Substitutions in a helical minibinder against an Acidobacteriota cytochrome c7-like protein

The surface covered by the binder is a patch of helices and loops that mixes charged, polar and nonpolar side chains. It belongs to a cytochrome c7-like domain-containing protein from an Acidobacteriota bacterium, and the sequence shown may be one domain of that protein. The binder has 76 residues and two helices. All structures and binding outcomes here are in silico predictions, with outcomes taken from a model's score for the interface rather than from measurement.

Target sequence: MHLPQAWTFAPLCISLAGLLFAQACARRDVAQPIAFPHRVHAEKKIRCTFCHAGAERNSQATLPSVTLCMSCHSVVKADAPEIVKVKSYLDSKTEIPWRRIYRLDPEAEVFFNHHRHAAAAVPCATCHGDVASRDVLVREVNLEMGFCVRCHRAAQAKFRDARLASDCATCHR

Starting binder: QRRRRRERYRRDEKVIREIMEEDFKEKKRKYRRLIKENKRNEEKVRELRRELRKTKRKFYRAMGKFLELMEALIAQ

Structure prediction before any mutation:
Amino acid sequence: MHLPQAWTFAPLCISLAGLLFAQACARRDVAQPIAFPHRVHAEKKIRCTFCHAGAERNSQATLPSVTLCMSCHSVVKADAPEIVKVKSYLDSKTEIPWRRIYRLDPEAEVFFNHHRHAAAAVPCATCHGDVASRDVLVREVNLEMGFCVRCHRAAQAKFRDARLASDCATCHR
Amino acid sequence: QRRRRRERYRRDEKVIREIMEEDFKEKKRKYRRLIKENKRNEEKVRELRRELRKTKRKFYRAMGKFLELMEALIAQ
Repeated sequence: MHLPQAWTFAPLCISLAGLLFAQACARRDVAQPIAFPHRVHAEKKIRCTFCHAGAERNSQATLPSVTLCMSCHSVVKADAPEIVKVKSYLDSKTEIPWRRIYRLDPEAEVFFNHHRHAAAAVPCATCHGDVASRDVLVREVNLEMGFCVRCHRAAQAKFRDARLASDCATCHR
Repeated sequence: QRRRRRERYRRDEKVIREIMEEDFKEKKRKYRRLIKENKRNEEKVRELRRELRKTKRKFYRAMGKFLELMEALIAQ
């Protein structure tokens, strides 16, 4: 008992804080095979598309290979426990089985193109939230149909034909 | 598009170089601290060796005095 006054009240405070904490933790966390802190990499000024190269060229943003991770981490923080796990994937010639957080409902039959949104200079955070400040990602933005339509209406001038911005066939091919 | 690709490569290469240089500097600082710690430990070992020599001298002197006392008692 290092702090007897605070410690003697700890059971009651822990119970009340536990109830409040349990309510805050009802958010949907996704356990990832590697604890990857986007914040740390963003603070080093590594571009999103350095890792997510597909976002500039493809409809899918793609995930970085373990080879890309180990291009720095063979030297940088090489003995950290999470980097040792990354190296084990490289050594076994397998990729990290990341869980996708921003998967669109396949039954919605929406065809999304990252490349076109990158070309339109849409910030990543508009759709993904403040990823650059996160140590653990959660789904922060509800990518419902209304979200897309509101942005497309506001950006009609960027379409070849403004009527296409909200046309059902633009998204639901 | 070739020009944009080259510009991205140069920017990325600069960022990675800076990360690697910072990592190298951090390792150099750690190595310098370990060298200083090793030098302090070497000084402590030298000090302990001096104290051990002092203790050995005191021990043999005490043994010599004890043997003198024993000789004096036997001679009675």

Each mutant is made from, and compared with, the best design so far, called the template. The first template is the starting binder, which the model cannot place on the target with confidence.

1. Mutant D12S+I19D is inferior to the template by the score. Both substitutions lie in helix 1, where one removes a negative charge and the other puts one in place of a nonpolar side chain. Neither design has a reliable binding mode, so no contact accounts for the difference.

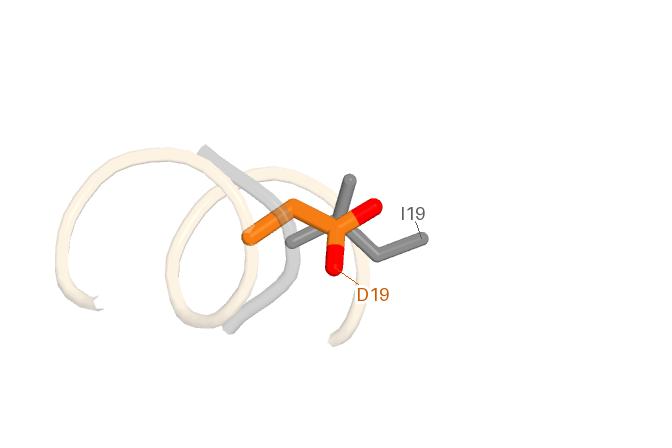
Binder substitution I19D, with the old binder laid onto the new pose and no target residue near enough to draw; close-ups show the old side chain in gray, the new one in orange and target residues in blue. Each close-up shows one of several predicted models, with close polar atoms joined by dashes; the text counts only contacts that most of the models share.

2. With R5L+D23N, predicted affinity is about the same. The pair removes a positive and a negative charge from helix 1. The binder's position on the target remains uncertain, and the template is kept.

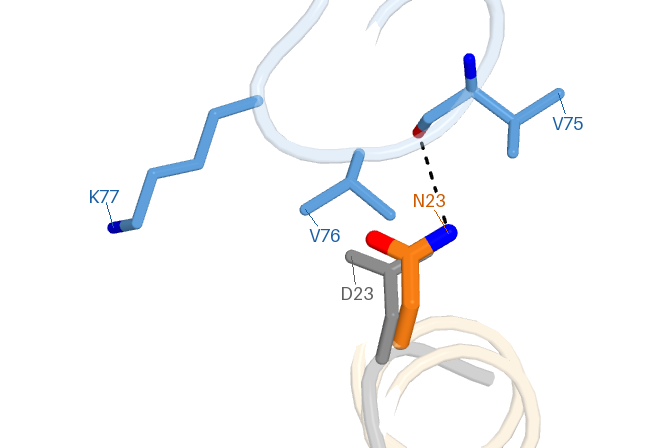
Binder substitution D23N with target residues V75, V76 and K77.

3. I19Y+D23W is expected to be a weaker binder. It sets two large aromatic rings one turn apart on helix 1. Such rings can bury much surface when a matching site is available, but here no dependable pose emerges.

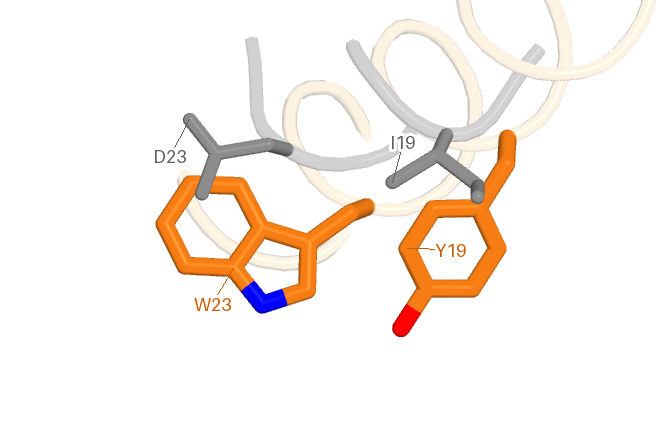
Binder substitutions I19Y+D23W, with the old binder laid onto the new pose and no target residue within drawing range.

4. The modelled interface deteriorates with D12V+V15E. In effect, an acid and a valine trade places on neighbouring turns of helix 1. The docking is as uncertain as before, so the loss cannot be traced to either position.

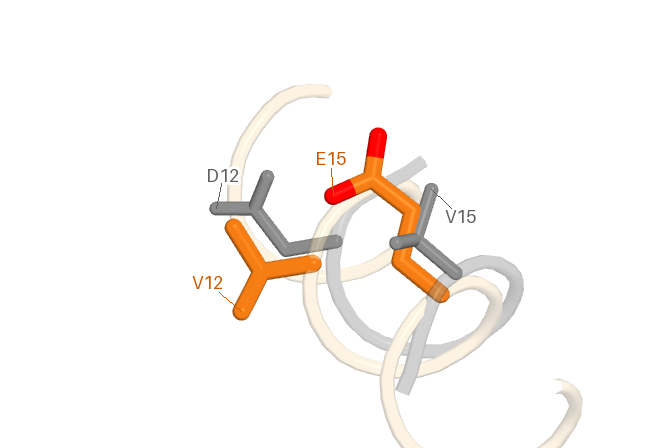
Binder substitutions D12V+V15E, with the old binder laid onto the new pose and no target residue close enough to show.

5. For R11E+I19K, predicted affinity is lower. The charge at binder position 11 is reversed, and a branched nonpolar side chain at 19 becomes a flexible, positive one. There are again no trustworthy contacts to interpret.

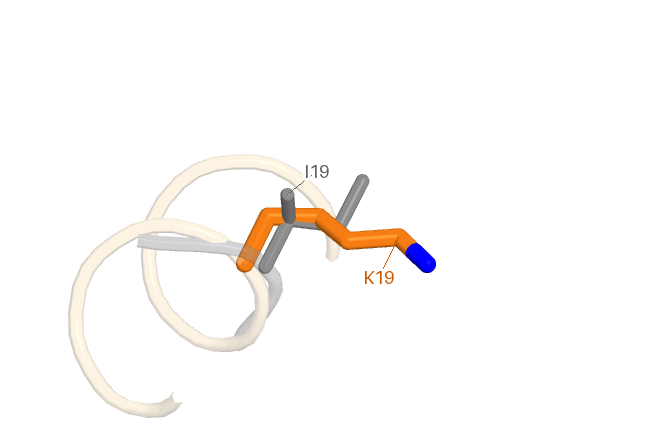
Binder substitution I19K, with the old binder laid onto the new pose and no target residue near enough to appear.

6. Q1R+R11I is level with the template by the score. It adds a positive charge to the binder's N-terminal loop and replaces one in helix 1 with an aliphatic group. The binder still finds no definite position, and neither substitution is retained.

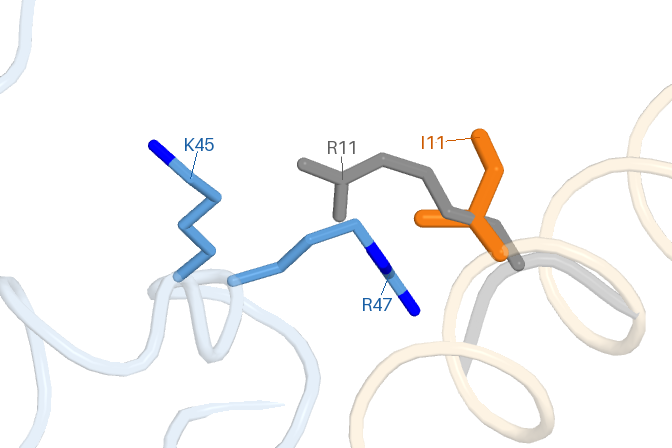
Binder substitution R11I with target residues K45 and R47.

7. V15A+D23I gives an inferior score. One nonpolar side chain on helix 1 shrinks, while another replaces an acid two turns along. The predicted complex is too uncertain to reveal a cause.

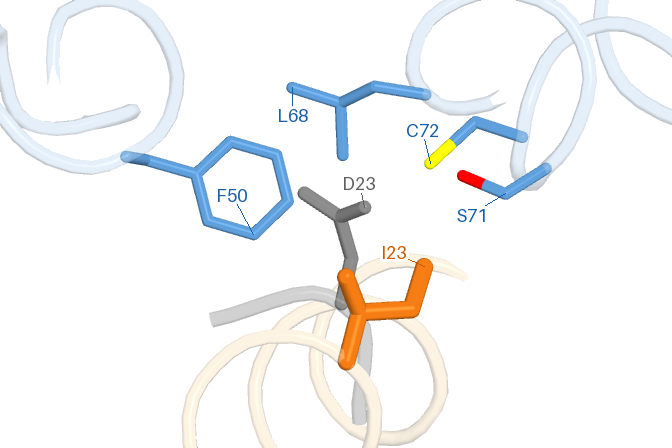
Binder substitution D23I with target residues F50, L68, S71 and C72, the old binder laid onto the new pose.

8. D12N+I16L is expected to bind more weakly. Both helix 1 changes are conservative, turning an acid into its amide and isoleucine into its isomer. With no reliable pose the result is unexplained, and the starting binder remains the template.

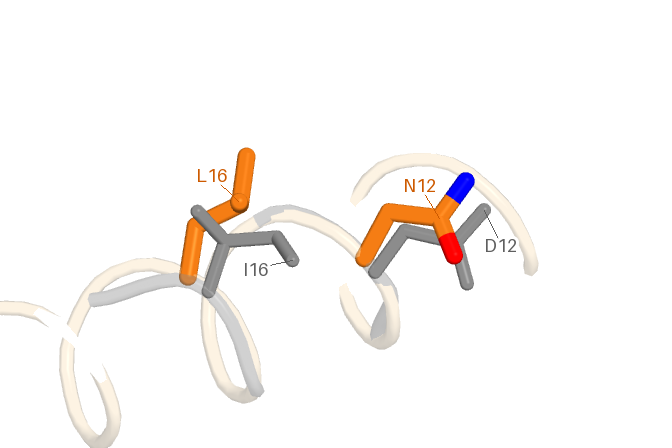
Binder substitutions D12N+I16L, with the old binder laid onto the new pose and no target residue in range.

9. With R11Y, the modelled interface improves. The binder now adopts a confident pose, in which Y11 of helix 1 hydrogen-bonds to the backbone of target K45 and lies against target R47. An arginine is probably unwelcome beside these two basic loop residues. Removing its charge may not be enough, however, since the mutants with glutamate or isoleucine here, each carrying a second substitution, brought no gain. Tyrosine plausibly suits the site because it offers both a flat ring to pack with and a hydroxyl to bond with. R11Y is carried forward.

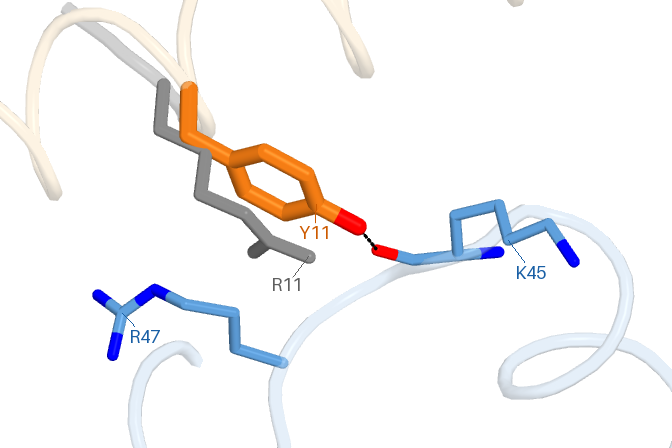
Binder substitution R11Y with target residues K45 and R47.

10. Predicted affinity is far lower for D12L+D23K. In the template, binder D12 forms a salt bridge with target R47 and touches target F50, while binder D23 rests on target V76. The mutant loses its defined pose altogether. Leucine cannot pair with an arginine, and a lysine at 23 brings positive charge near target K77. Either could be responsible, as the two are changed together.

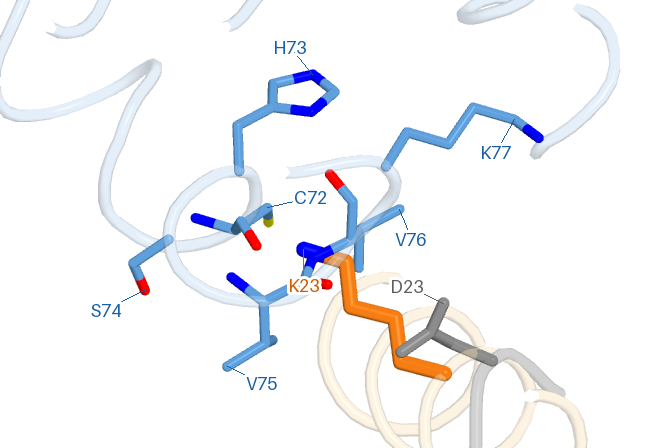
Binder substitution D23K with the target stretch from C72 to K77, the mutant laid onto the earlier design's pose.

11. I19R is expected to be a much weaker binder. The template's I19, on helix 1, sits against target K44 and I46, whereas the mutant can no longer be placed with confidence. This single substitution shows that the prediction depends strongly on position 19. The likely reason is that a compact nonpolar group fits against I46 and the hydrocarbon stem of K44, where a long, charged one is costly to bury. That reading agrees with the lower scores of the mutants containing I19D, I19K and I19Y, although those had second substitutions and no reliable pose.

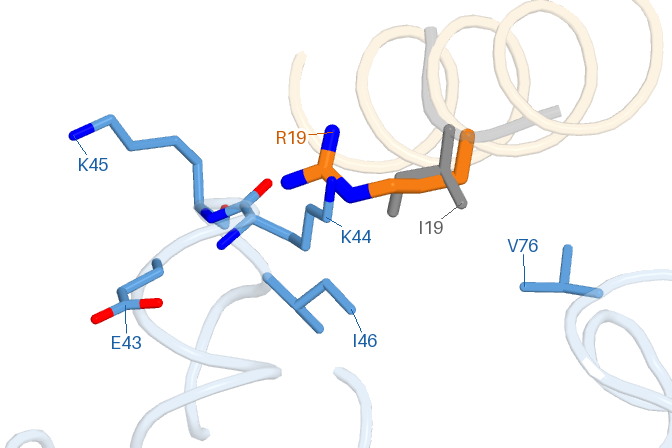
Binder substitution I19R with target residues E43, K44, K45, I46 and V76, the mutant laid onto the earlier design's pose.

12. By the score, R8T+K27L is inferior. Binder R8 lies along target R47, despite their like charges, and forms a salt bridge with target E56. The shorter T8 only grazes R47 and loses that bridge. Further along helix 1, K27 hydrogen-bonds to the backbone of target V75, while L27 makes no lasting contact. Binder I19 gains a contact with target V76, and binder E26 a salt bridge with target K77. These gains and the relief of repulsion apparently fail to offset the losses, and the template stands.

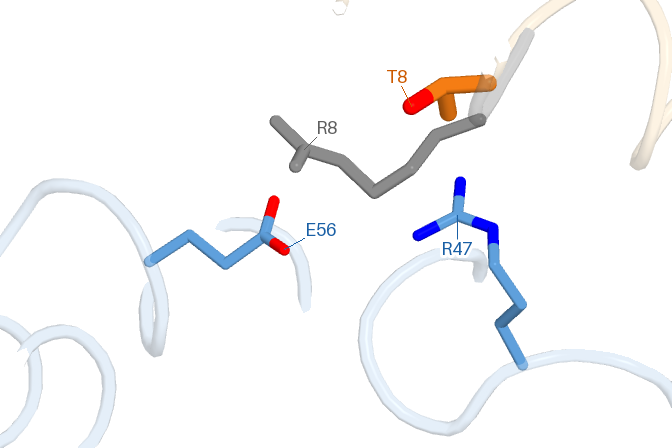
Binder substitution R8T with target residues R47 and E56.

13. Y9E+M20F has a higher predicted affinity. Both positions are in helix 1, but binder residue 9 has no persistent contact with the target as either tyrosine or glutamate. M20 touches target C72, V75 and V76; F20 keeps C72 and V76, and binder I16 loses its contact with C72. The gain therefore does not come from added contacts. A rigid ring may fill this nonpolar site better than methionine, or the extra negative charge may suit a basic surface, but the two effects are not separated. Both substitutions enter the template.

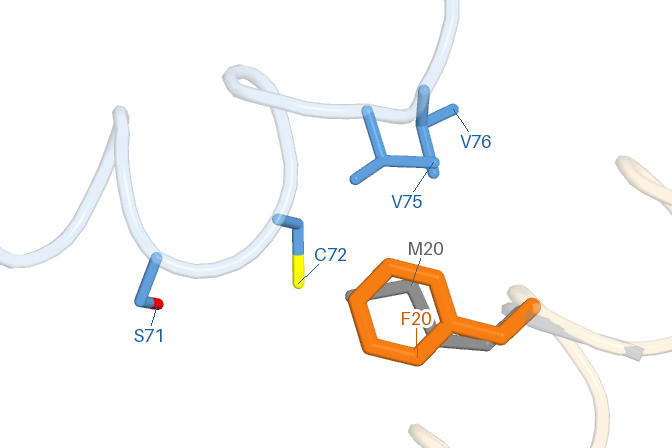
Binder substitution M20F with target residues S71, C72, V75 and V76.

14. The modelled interface improves greatly with L34E+E68A. Neither binder position, 34 in helix 1 or 68 in helix 2, is in steady contact with the target before or after. The differences appear elsewhere: binder I19 reaches target V76, and binder D23 gains both a salt bridge and a backbone hydrogen bond with target K77. The hydrogen bond from binder K27 to the backbone of target V75 is lost. The effect seems indirect, perhaps a shift in how the helices sit, since glutamate tolerates solvent better than leucine and alanine favors a helix. Neither substitution can be credited alone, and both are kept.

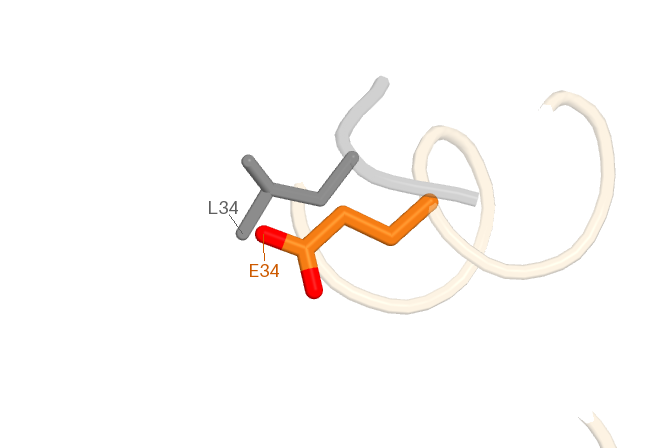
Binder substitution L34E, with no target residue close enough to draw.

15. D12L+F59I is far inferior by the score. Binder L12 still touches target F50 but gives up the salt bridge with target R47. On helix 2, I59 contacts target V75 as F59 does. Binder R8 loses its packing against R47, and binder I19 and F20 both come away from target V76, although binder K27 regains its bond to the V75 backbone. Both mutants containing D12L fall steeply, which suggests that the salt bridge anchors helix 1. D12L is never tested alone, however, and the smaller side chain at 59 may contribute. The template is unchanged.

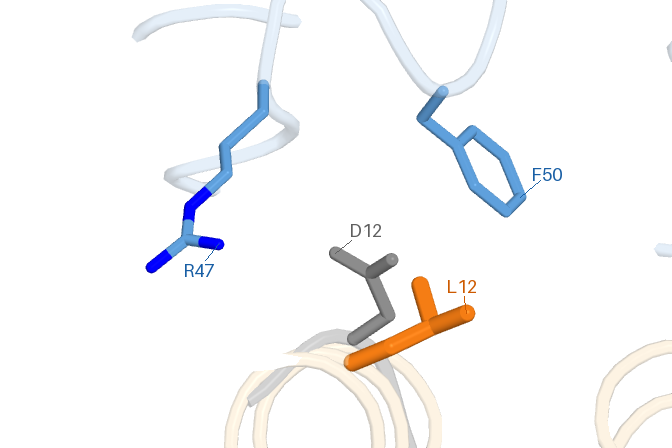
Binder substitution D12L with target residues R47 and F50.

The best design overall is mutant 14, which carries Y9E+R11Y+M20F+L34E+E68A. It has a confidently modelled interface and is expected to be a far stronger binder than the starting design.

Final binder: QRRRRRERERYDEKVIREIFEEDFKEKKRKYRREIKENKRNEEKVRELRRELRKTKRKFYRAMGKFLALMEALIAQ

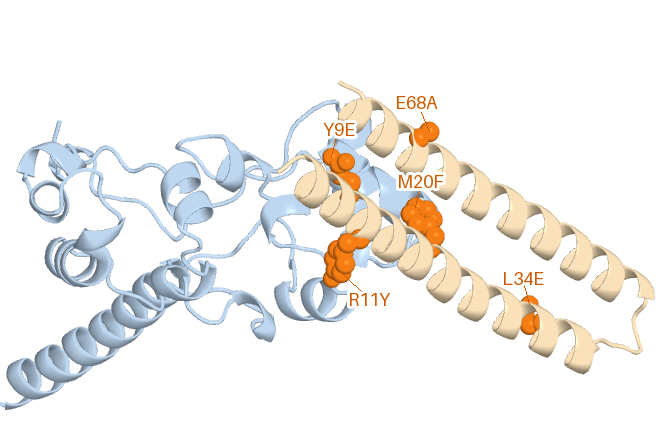
The whole final complex, with the target in pale blue, the binder in pale orange and side chains that differ from the start as orange spheres.

On this target, the predictions favor a nonpolar centre bordered by acidic side chains. Along binder helix 1, V15 meets target K45 and I46, and I16 meets target F50. Binder I19 fits against target K44, I46 and V76, and binder F20 covers target C72, V75 and V76 in the final model. From helix 2, K58, F59 and A62 gather around target V75, F66 lies on target F50, L68, S71 and C72, and M70 adds to the cover of F50. Several of these positions are never varied, so their roles rest on the modelled structure alone.

At the basic rim, the predictions favor a tyrosine at binder position 11, bonded to the backbone of target K45 and packed on target R47. They also favor acids facing the target's positive charges, with binder D12 paired to R47, E22 to K44, and D23 and E26 to K77. Binder R8 is tolerated beside target R47, possibly because its long side chain packs there.

The clearest change to avoid is arginine at binder position 19, and other charged or bulky residues there also look unfavorable. With less certainty, because the substitutions come in pairs, the predictions argue against removing the acid at 12, placing a lysine at 23, or shortening the side chains at 8 and 59. Positions away from the interface also merit attention, since a pair that makes no steady contact with the target gives a large predicted gain.